User: Which surface of the target does this nanobody cover? The target is a DUF739 domain-containing protein from Eubacteriales.

Target: MNKQLLQSYIVKYDGNQKNLAEALGISLSRLNAKMNCYGGAEFTQSEMAFIKARYGLGDEEFNQIFFANLVS

Starting nanobody: QVQLQESGGGLVQAGGSLRLSCAASGTIGRILMMGWYRQAPGKERELVASIERLGRILYADSVKGRFTISRDNAKNTVYLQMNSLKPEDTAVYYCAVFSRDDDDDDGISVYWGQGTQVTVSS

A model of the two together, with the target as the first chain:
């Protein structure tokens, strides 16, 4: 996951991580853990699809955020 | 288990209107977003419009000003009013529902309708 790129979209469309966390129905602390991979925290495929829809991402933008150069 | 029932598709002349409906039923958790996608032959499925639990609405640029998404929370139903239809709007339209279904689940479930054909003749 490209954290810097995701953060740029968060700032652009939500202004801050708190608003994205509220939209996802999780705590800001939980979102931050996923953003930073603390304790192995990761976004699920369904959460990634939600973010894709929320920000209107195309497939290329989506892959650059979540699957850049690494097919993981 | 969640089931989505789509209706309202069909054949219409250019400039005409259709209204799609999608009713979600079953064991639905907390709905976070409902939306409409479409897929024309030989093209990828694309987002048409979405409406989030808190009221945020997004439209694809190609449908802005012509399509209106709305919902009825009491019925768990999302609608797509499609006006000023063009032949390029021809596609299979899919309803999608994003929900947090299980309190021990760290993610969101996505449910898809079976699709309804919209055909716009010139």
């Amino acid at each position: 996951m490209n954290k810097q790129l995701l953060q740029s979209y968060i700032v652009k469309y939500d202004g801050n991580q708190k608003n994205l966390a509220e939209a996802l129905g999780i705590s800001l602390s939980r979102l931050n853990a996923k953003m930073n991979c603390y304790g192995g925290a990761e976004f699920t495929q369904s959460e990634m699809a939600f973010i894709k829809a929320r920000y209107g991402l195309g497939d290329e933008e989506f892959n650059q955020i979540f699957f850049a150069n690494l097919v993981s | 288990q969640v089931q989505l029932q789509e209706s309202g598709g069909g054949l219409v002349q250019a400039g005409g209107s259709l209204r799609l409906s999608c009713a979600a039923s079953g064991t639905i958790g907390r709905i976070l977003m409902m939306g409409w996608y479409r897929q024309a032959p030989g093209k990828e499925r694309e987002l048409v419009a979405s409406i989030e639990r808190l009221g945020r609405i997004l439209y694809a640029d190609s449908v802005k000003g012509r399509f209106t998404i709305s919902r009825d929370n009491a019925k768990n139903t999302v609608y797509l009013q499609m006006n000023s239809l063009k032949p390029e709007d021809t596609a299979v339209y899919y309803c999608a529902v994003f929900s947090r279904d299980d309190d021990d689940d760290d993610g969101i479930s996505v449910y898809w309708g079976q699709g309804t054909q919209v055909t716009v003749s010139s």

Model: It covers a mostly helical patch, where the target's Leu24, Ala49, Phe50 and Ala53 lie among charged residues such as Asp14, Glu47 and Arg54. None of these binders has been made or tested, so structures and outcomes alike are predictions. Numbering is sequential along each chain, not by an antibody scheme. Each mutant is compared with the template, the best binder so far.

User: I'm tempted to drop Gly107Leu. Would I miss a better binder?

Model: No, predicted binding declines. This CDR3 glycine has no steady contact, and leucine only grazes target Ser46. The pose shifts and binder Met33 leaves target Phe50, Ala53 and Arg54, which may explain the loss.

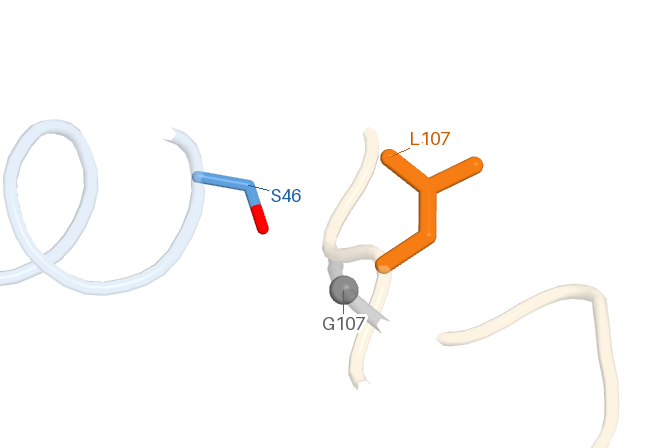
Gly107Leu beside target Ser46, with the old binder laid onto the new pose, the old residue gray, the new orange and the target blue. Here and below, any dashes link polar atoms that lie close in one sampled model; only those that persist from model to model count as bonds in the text.

User: Would Arg56Ala bind better or worse than the template?

Model: Worse, by prediction. This CDR2 arginine forms a salt bridge with target Asp14 and a hydrogen bond to the backbone of target Arg54. Alanine is short and uncharged, and makes neither.

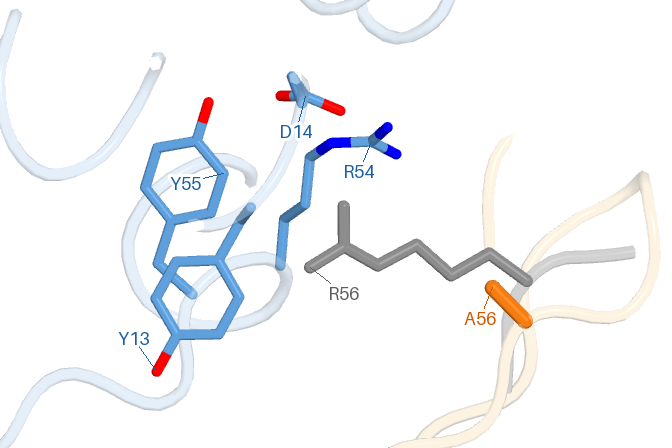
Arg56Ala with target Tyr13, Asp14, Arg54 and Tyr55.

User: Is complex formation favoured or disfavoured by Met33Phe?

Model: Strongly disfavoured, as modelled. In CDR1, methionine rests against target Phe50, Ala53 and Arg54. A rigid ring may not fit where that flexible chain does, but the mutant has no reliable pose to confirm this.

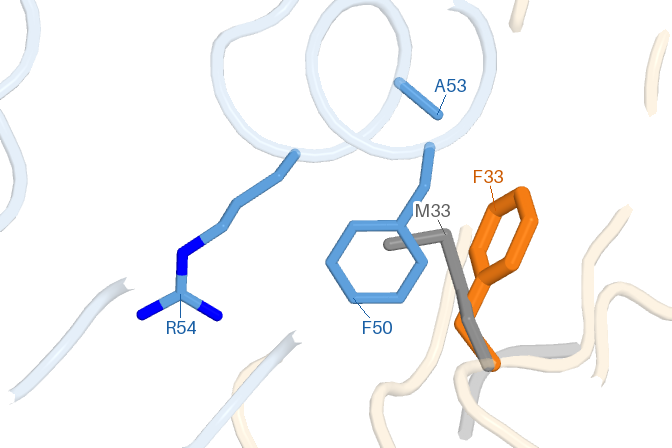
Met33Phe laid onto the earlier pose, with target Phe50, Ala53 and Arg54.

User: How would binding shift with Leu58Ile?

Model: It is not expected to shift much. Either isomer in this CDR2 position brushes target Ala53, Arg54 and Gly56, although binder Met33 loses its packing against target Arg54.

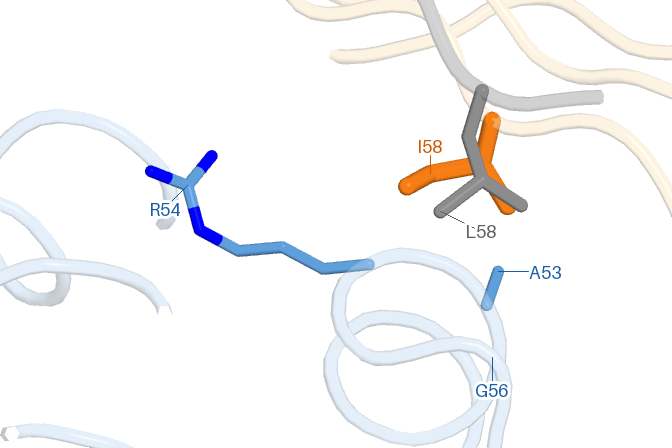
Leu58Ile with target Ala53, Arg54 and Gly56.

User: Give me a call on Ser50Gln+Asp106Asn+Gly107Tyr: keep, cut, or indifferent?

Model: Cut; computed binding worsens. Binder Ser50 only skims target Ala53, but binder Asp106 pairs with target Arg30 and Lys34, and asparagine removes its charge. That could matter, though with three substitutions and an uncertain pose, none can be singled out.

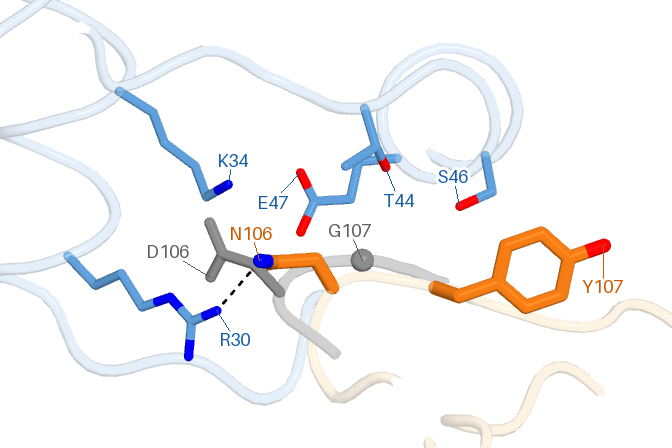
Asp106Asn and Gly107Tyr with target Arg30, Lys34, Thr44, Ser46 and Glu47.

User: Would dropping Ile108Thr mean missing a better binder?

Model: No, it is predicted to bind about the same. Threonine gives up this CDR3 residue's contact with target Leu24, but keeps the backbone hydrogen bond to target Ser46 and the packing against Ser46 and Glu47. Those may matter more.

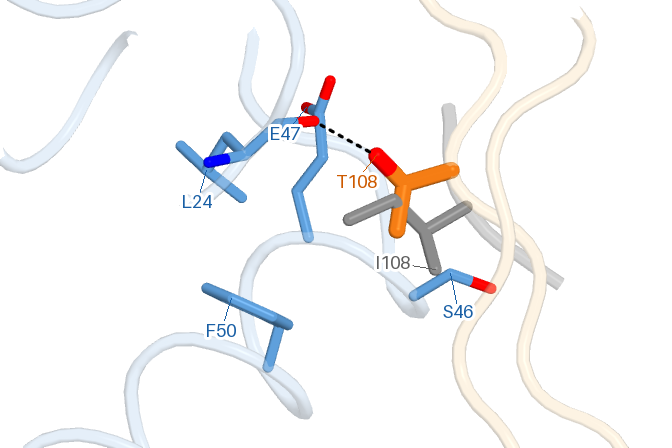
Ile108Thr with target Leu24, Ser46, Glu47 and Phe50.

User: Is Arg56Tyr better or worse than the template?

Model: Modelled binding is worse. Tyrosine only brushes target Tyr13 and Arg54, and the salt bridge to target Asp14 is gone. Bulk apparently cannot replace arginine's charge and hydrogen bonding.

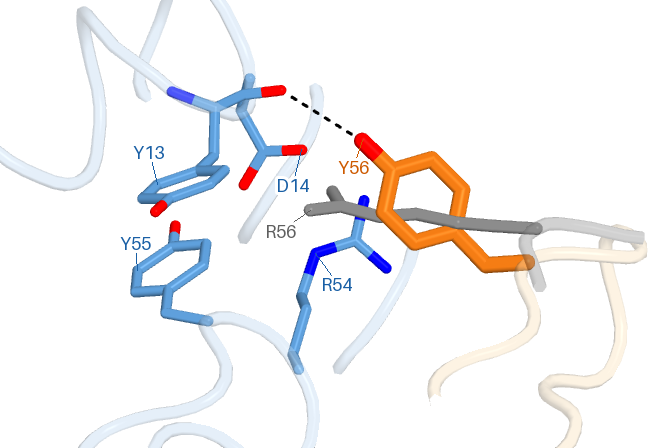
Arg56Tyr with target Tyr13, Asp14, Arg54 and Tyr55.

User: Does Glu52Asp favour or disfavour the complex?

Model: It is predicted to favour it, and this mutant becomes the template. Both acids at this CDR2 position pair with target Arg54, but the shorter one seems to reseat its neighbours. In the binder's framework, Tyr37 gains a hydrogen bond to the backbone of target Ala53, and Leu47 moves from that residue to target Gly56. Binder Arg56 releases target Arg54.

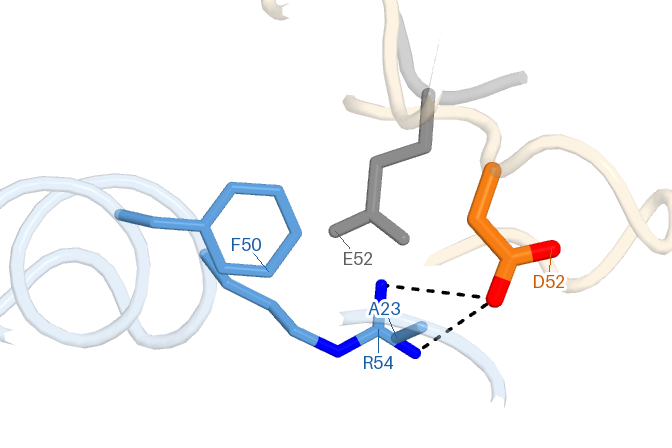
Glu52Asp with target Ala23, Phe50 and Arg54.

User: How would binding move with Asp52Glu+Arg56Phe+Leu58Asn?

Model: It is expected to weaken. Glutamate keeps the bridge to target Arg54, while asparagine trades packing for a hydrogen bond to the backbone of target Ala53. Phenylalanine leans on target Arg54, giving up the polar links that arginine makes to target Asn19 and Glu22 in this template. Any of the three could contribute.

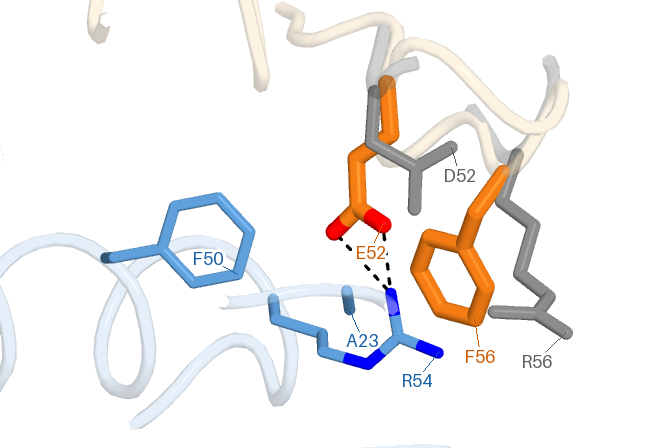
Arg56Phe and Asp52Glu with target Ala23, Phe50 and Arg54, the old binder laid onto the new pose.

User: Leu58Asn alone: keep, cut, or indifferent?

Model: Cut; predicted binding falls sharply. Leucine now lies against target Tyr13 and Arg54, whereas asparagine hardly reaches the latter. The position seems to need a nonpolar side chain.

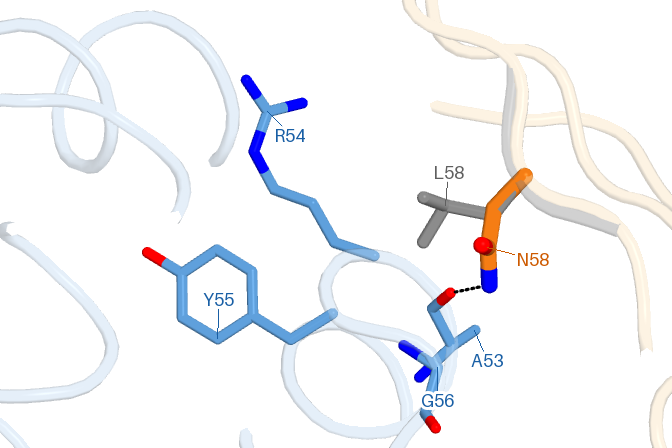
Leu58Asn with target Ala53, Arg54, Tyr55 and Gly56, the old binder laid onto the new pose.

User: I'm tempted to drop Gly107Ile. Would I miss a better binder?

Model: Yes, it is predicted to bind better and becomes the template. Like glycine, isoleucine only grazes target Ser46, but neighbouring binder Asp106 gains salt bridges to target Arg30 and Lys34 and a backbone hydrogen bond to target Thr44. The benefit may come through loop shape and depend on context, since leucine here hurts the starting design.

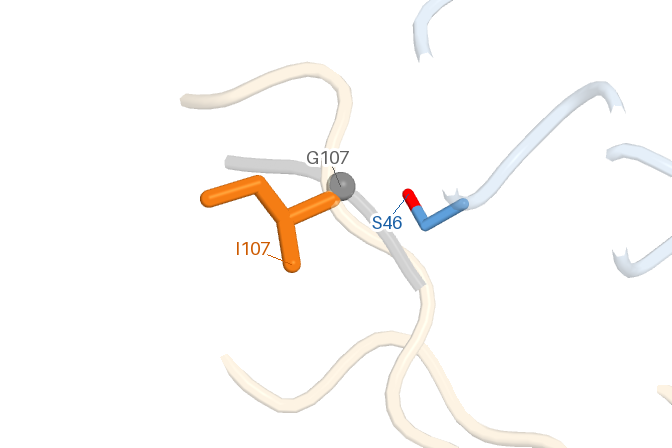
Gly107Ile beside target Ser46.

User: Would Ile108Leu bind better or worse?

Model: Far worse, as computed. Leucine holds on to target Ser46 and Phe50 but loses target Glu47, and binder Asp106 loses all three new links. In this template, the different branching may displace the loop.

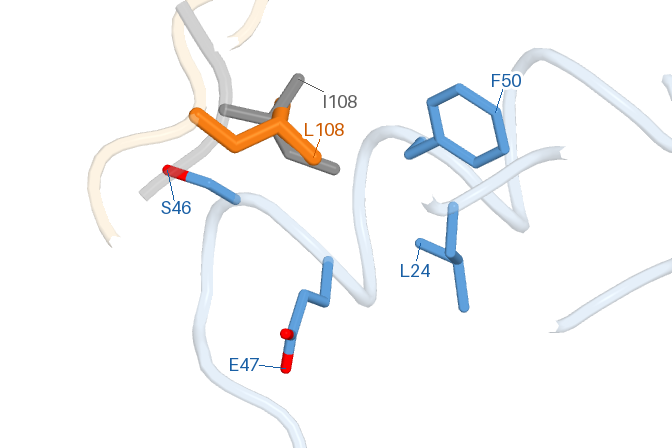
Ile108Leu with target Leu24, Ser46, Glu47 and Phe50.

User: Is the complex favoured or disfavoured by Ile107His?

Model: Neither; predicted binding is about level. Both side chains merely skim target Ser46, which fits an indirect role for this position. Isoleucine stays.

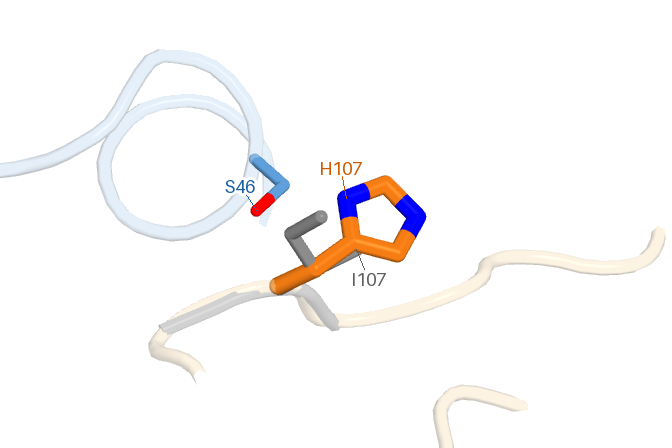
Ile107His beside target Ser46.

User: How would binding shift if the binder took on Arg100Glu?

Model: It is expected to weaken greatly. This CDR3 arginine donates a hydrogen bond to the backbone of target Leu24 and pairs with target Glu47. Glutamate does neither, just brushing target Gly25, and its negative charge probably suits the area poorly.

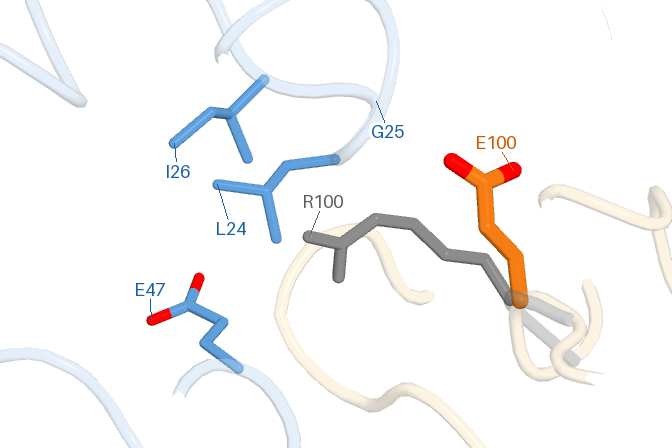
Arg100Glu with target Leu24, Gly25, Ile26 and Glu47.

User: What is your call on Asp52Glu+Ile108Leu+Val110Leu?

Model: Keep; modelled binding improves, making this the template. Binder Glu52 retains the bridge to target Arg54, and binder Leu108 sits against target Ser46 and Glu47 while leaving Phe50. In CDR3, Leu110 lightly meets target Ser46 and Ala49, where valine has no steady contact. Ile108Leu alone is very harmful, so its effect appears to depend on one or both companions.

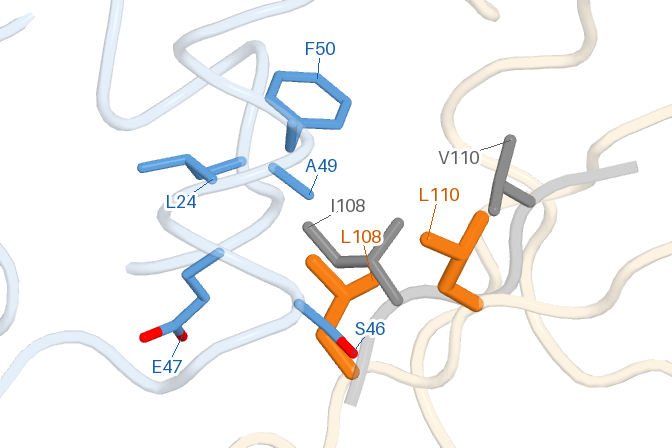
Ile108Leu and Val110Leu with target Leu24, Ser46, Glu47, Ala49 and Phe50.

User: Would Leu110Phe bind better or worse than that template?

Model: Worse, by prediction. The ring presses against target Ala49, which leucine only grazes, so the contacts do not explain the decline.

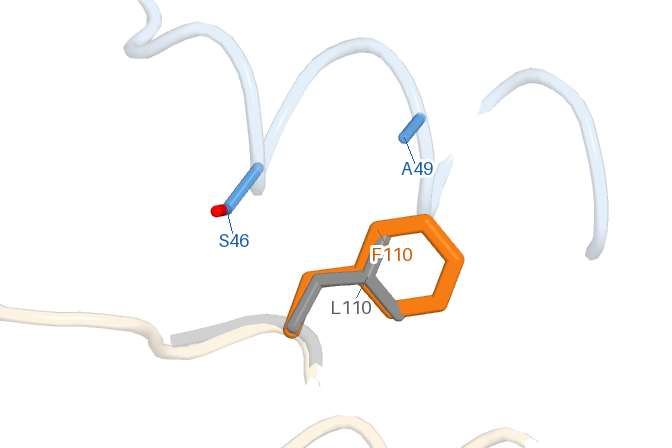
Leu110Phe with target Ser46 and Ala49.

User: Does Ser109Tyr favour or disfavour complex formation?

Model: Neither, as modelled. Both residues at this CDR3 position scarcely reach target Ser46. Binder Arg100 gains packing against target Glu47 without evident benefit, so serine stays.

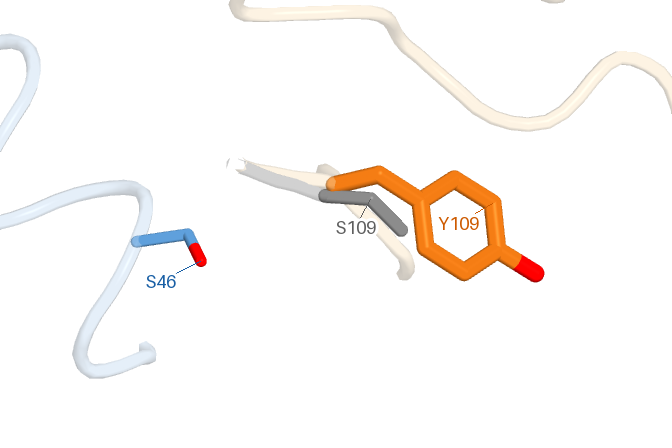
Ser109Tyr beside target Ser46.

User: How would binding respond to Ser99Gln?

Model: Little change is predicted. Neither side chain at this CDR3 position makes a lasting target contact, and the template stands.

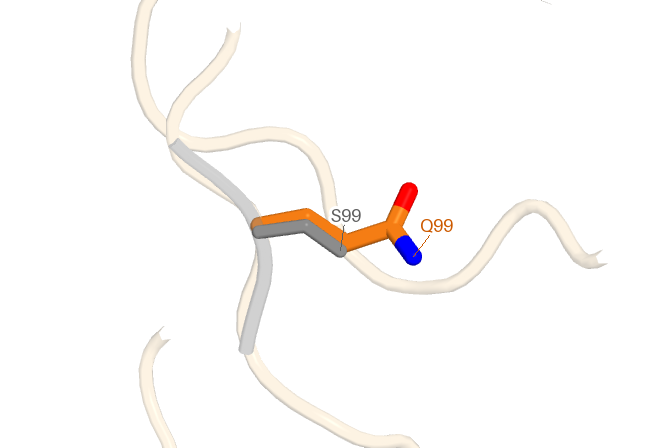
Ser99Gln, with no target residue close enough to draw.

User: Met33Trp+Leu58Tyr+Arg100Met: keep, cut, or indifferent?

Model: Cut; computed binding is far worse. Tryptophan keeps target Phe50 and Ala53 but loses Arg54, and tyrosine finds no steady contact. Methionine rests on target Gly25 without arginine's links to target Leu24 and Glu47. The damage cannot be assigned to one substitution.

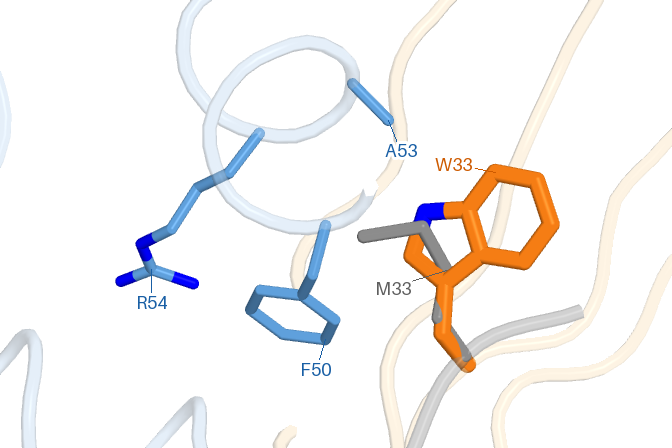
Met33Trp with target Phe50, Ala53 and Arg54.

User: Which design comes out best overall?

Model: The one carrying Gly107Ile+Ile108Leu+Val110Leu, with position 52 back to glutamate. It is predicted to bind far better than the start, and its interface is modelled with confidence.

Final nanobody: QVQLQESGGGLVQAGGSLRLSCAASGTIGRILMMGWYRQAPGKERELVASIERLGRILYADSVKGRFTISRDNAKNTVYLQMNSLKPEDTAVYYCAVFSRDDDDDDILSLYWGQGTQVTVSS

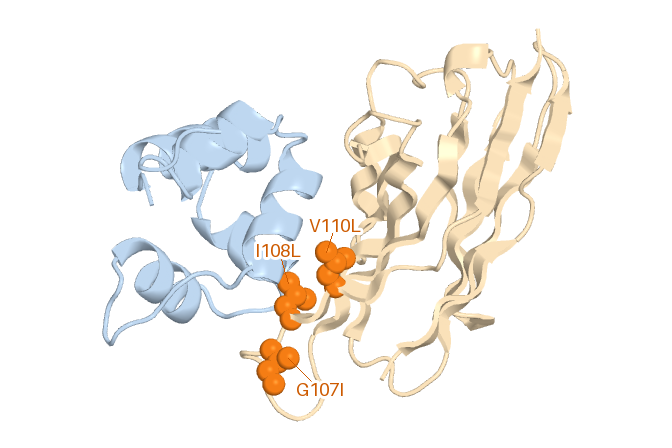
The final complex, with the target pale blue, the binder pale orange and side chains that differ from the start as orange spheres.

User: So what does this target want from a binder?

Model: The predictions favour a nonpolar centre, with binder Leu32, a flexible Met33 and Phe98 around target Phe50. Around it they favour complementary charges: an acid at binder position 52 for target Arg54, binder Arg56 for target Asp14, binder Arg100 for target Glu47, and binder Asp106 for target Arg30.

They also favour an aliphatic side chain at binder position 58, isoleucine or histidine at 107, and a residue at 108 that holds both target Ser46 and Glu47, judged together with positions 52 and 110. They argue against aromatic rings at binder positions 33 and 110, asparagine at 58, and giving up the arginine at 56 or 100.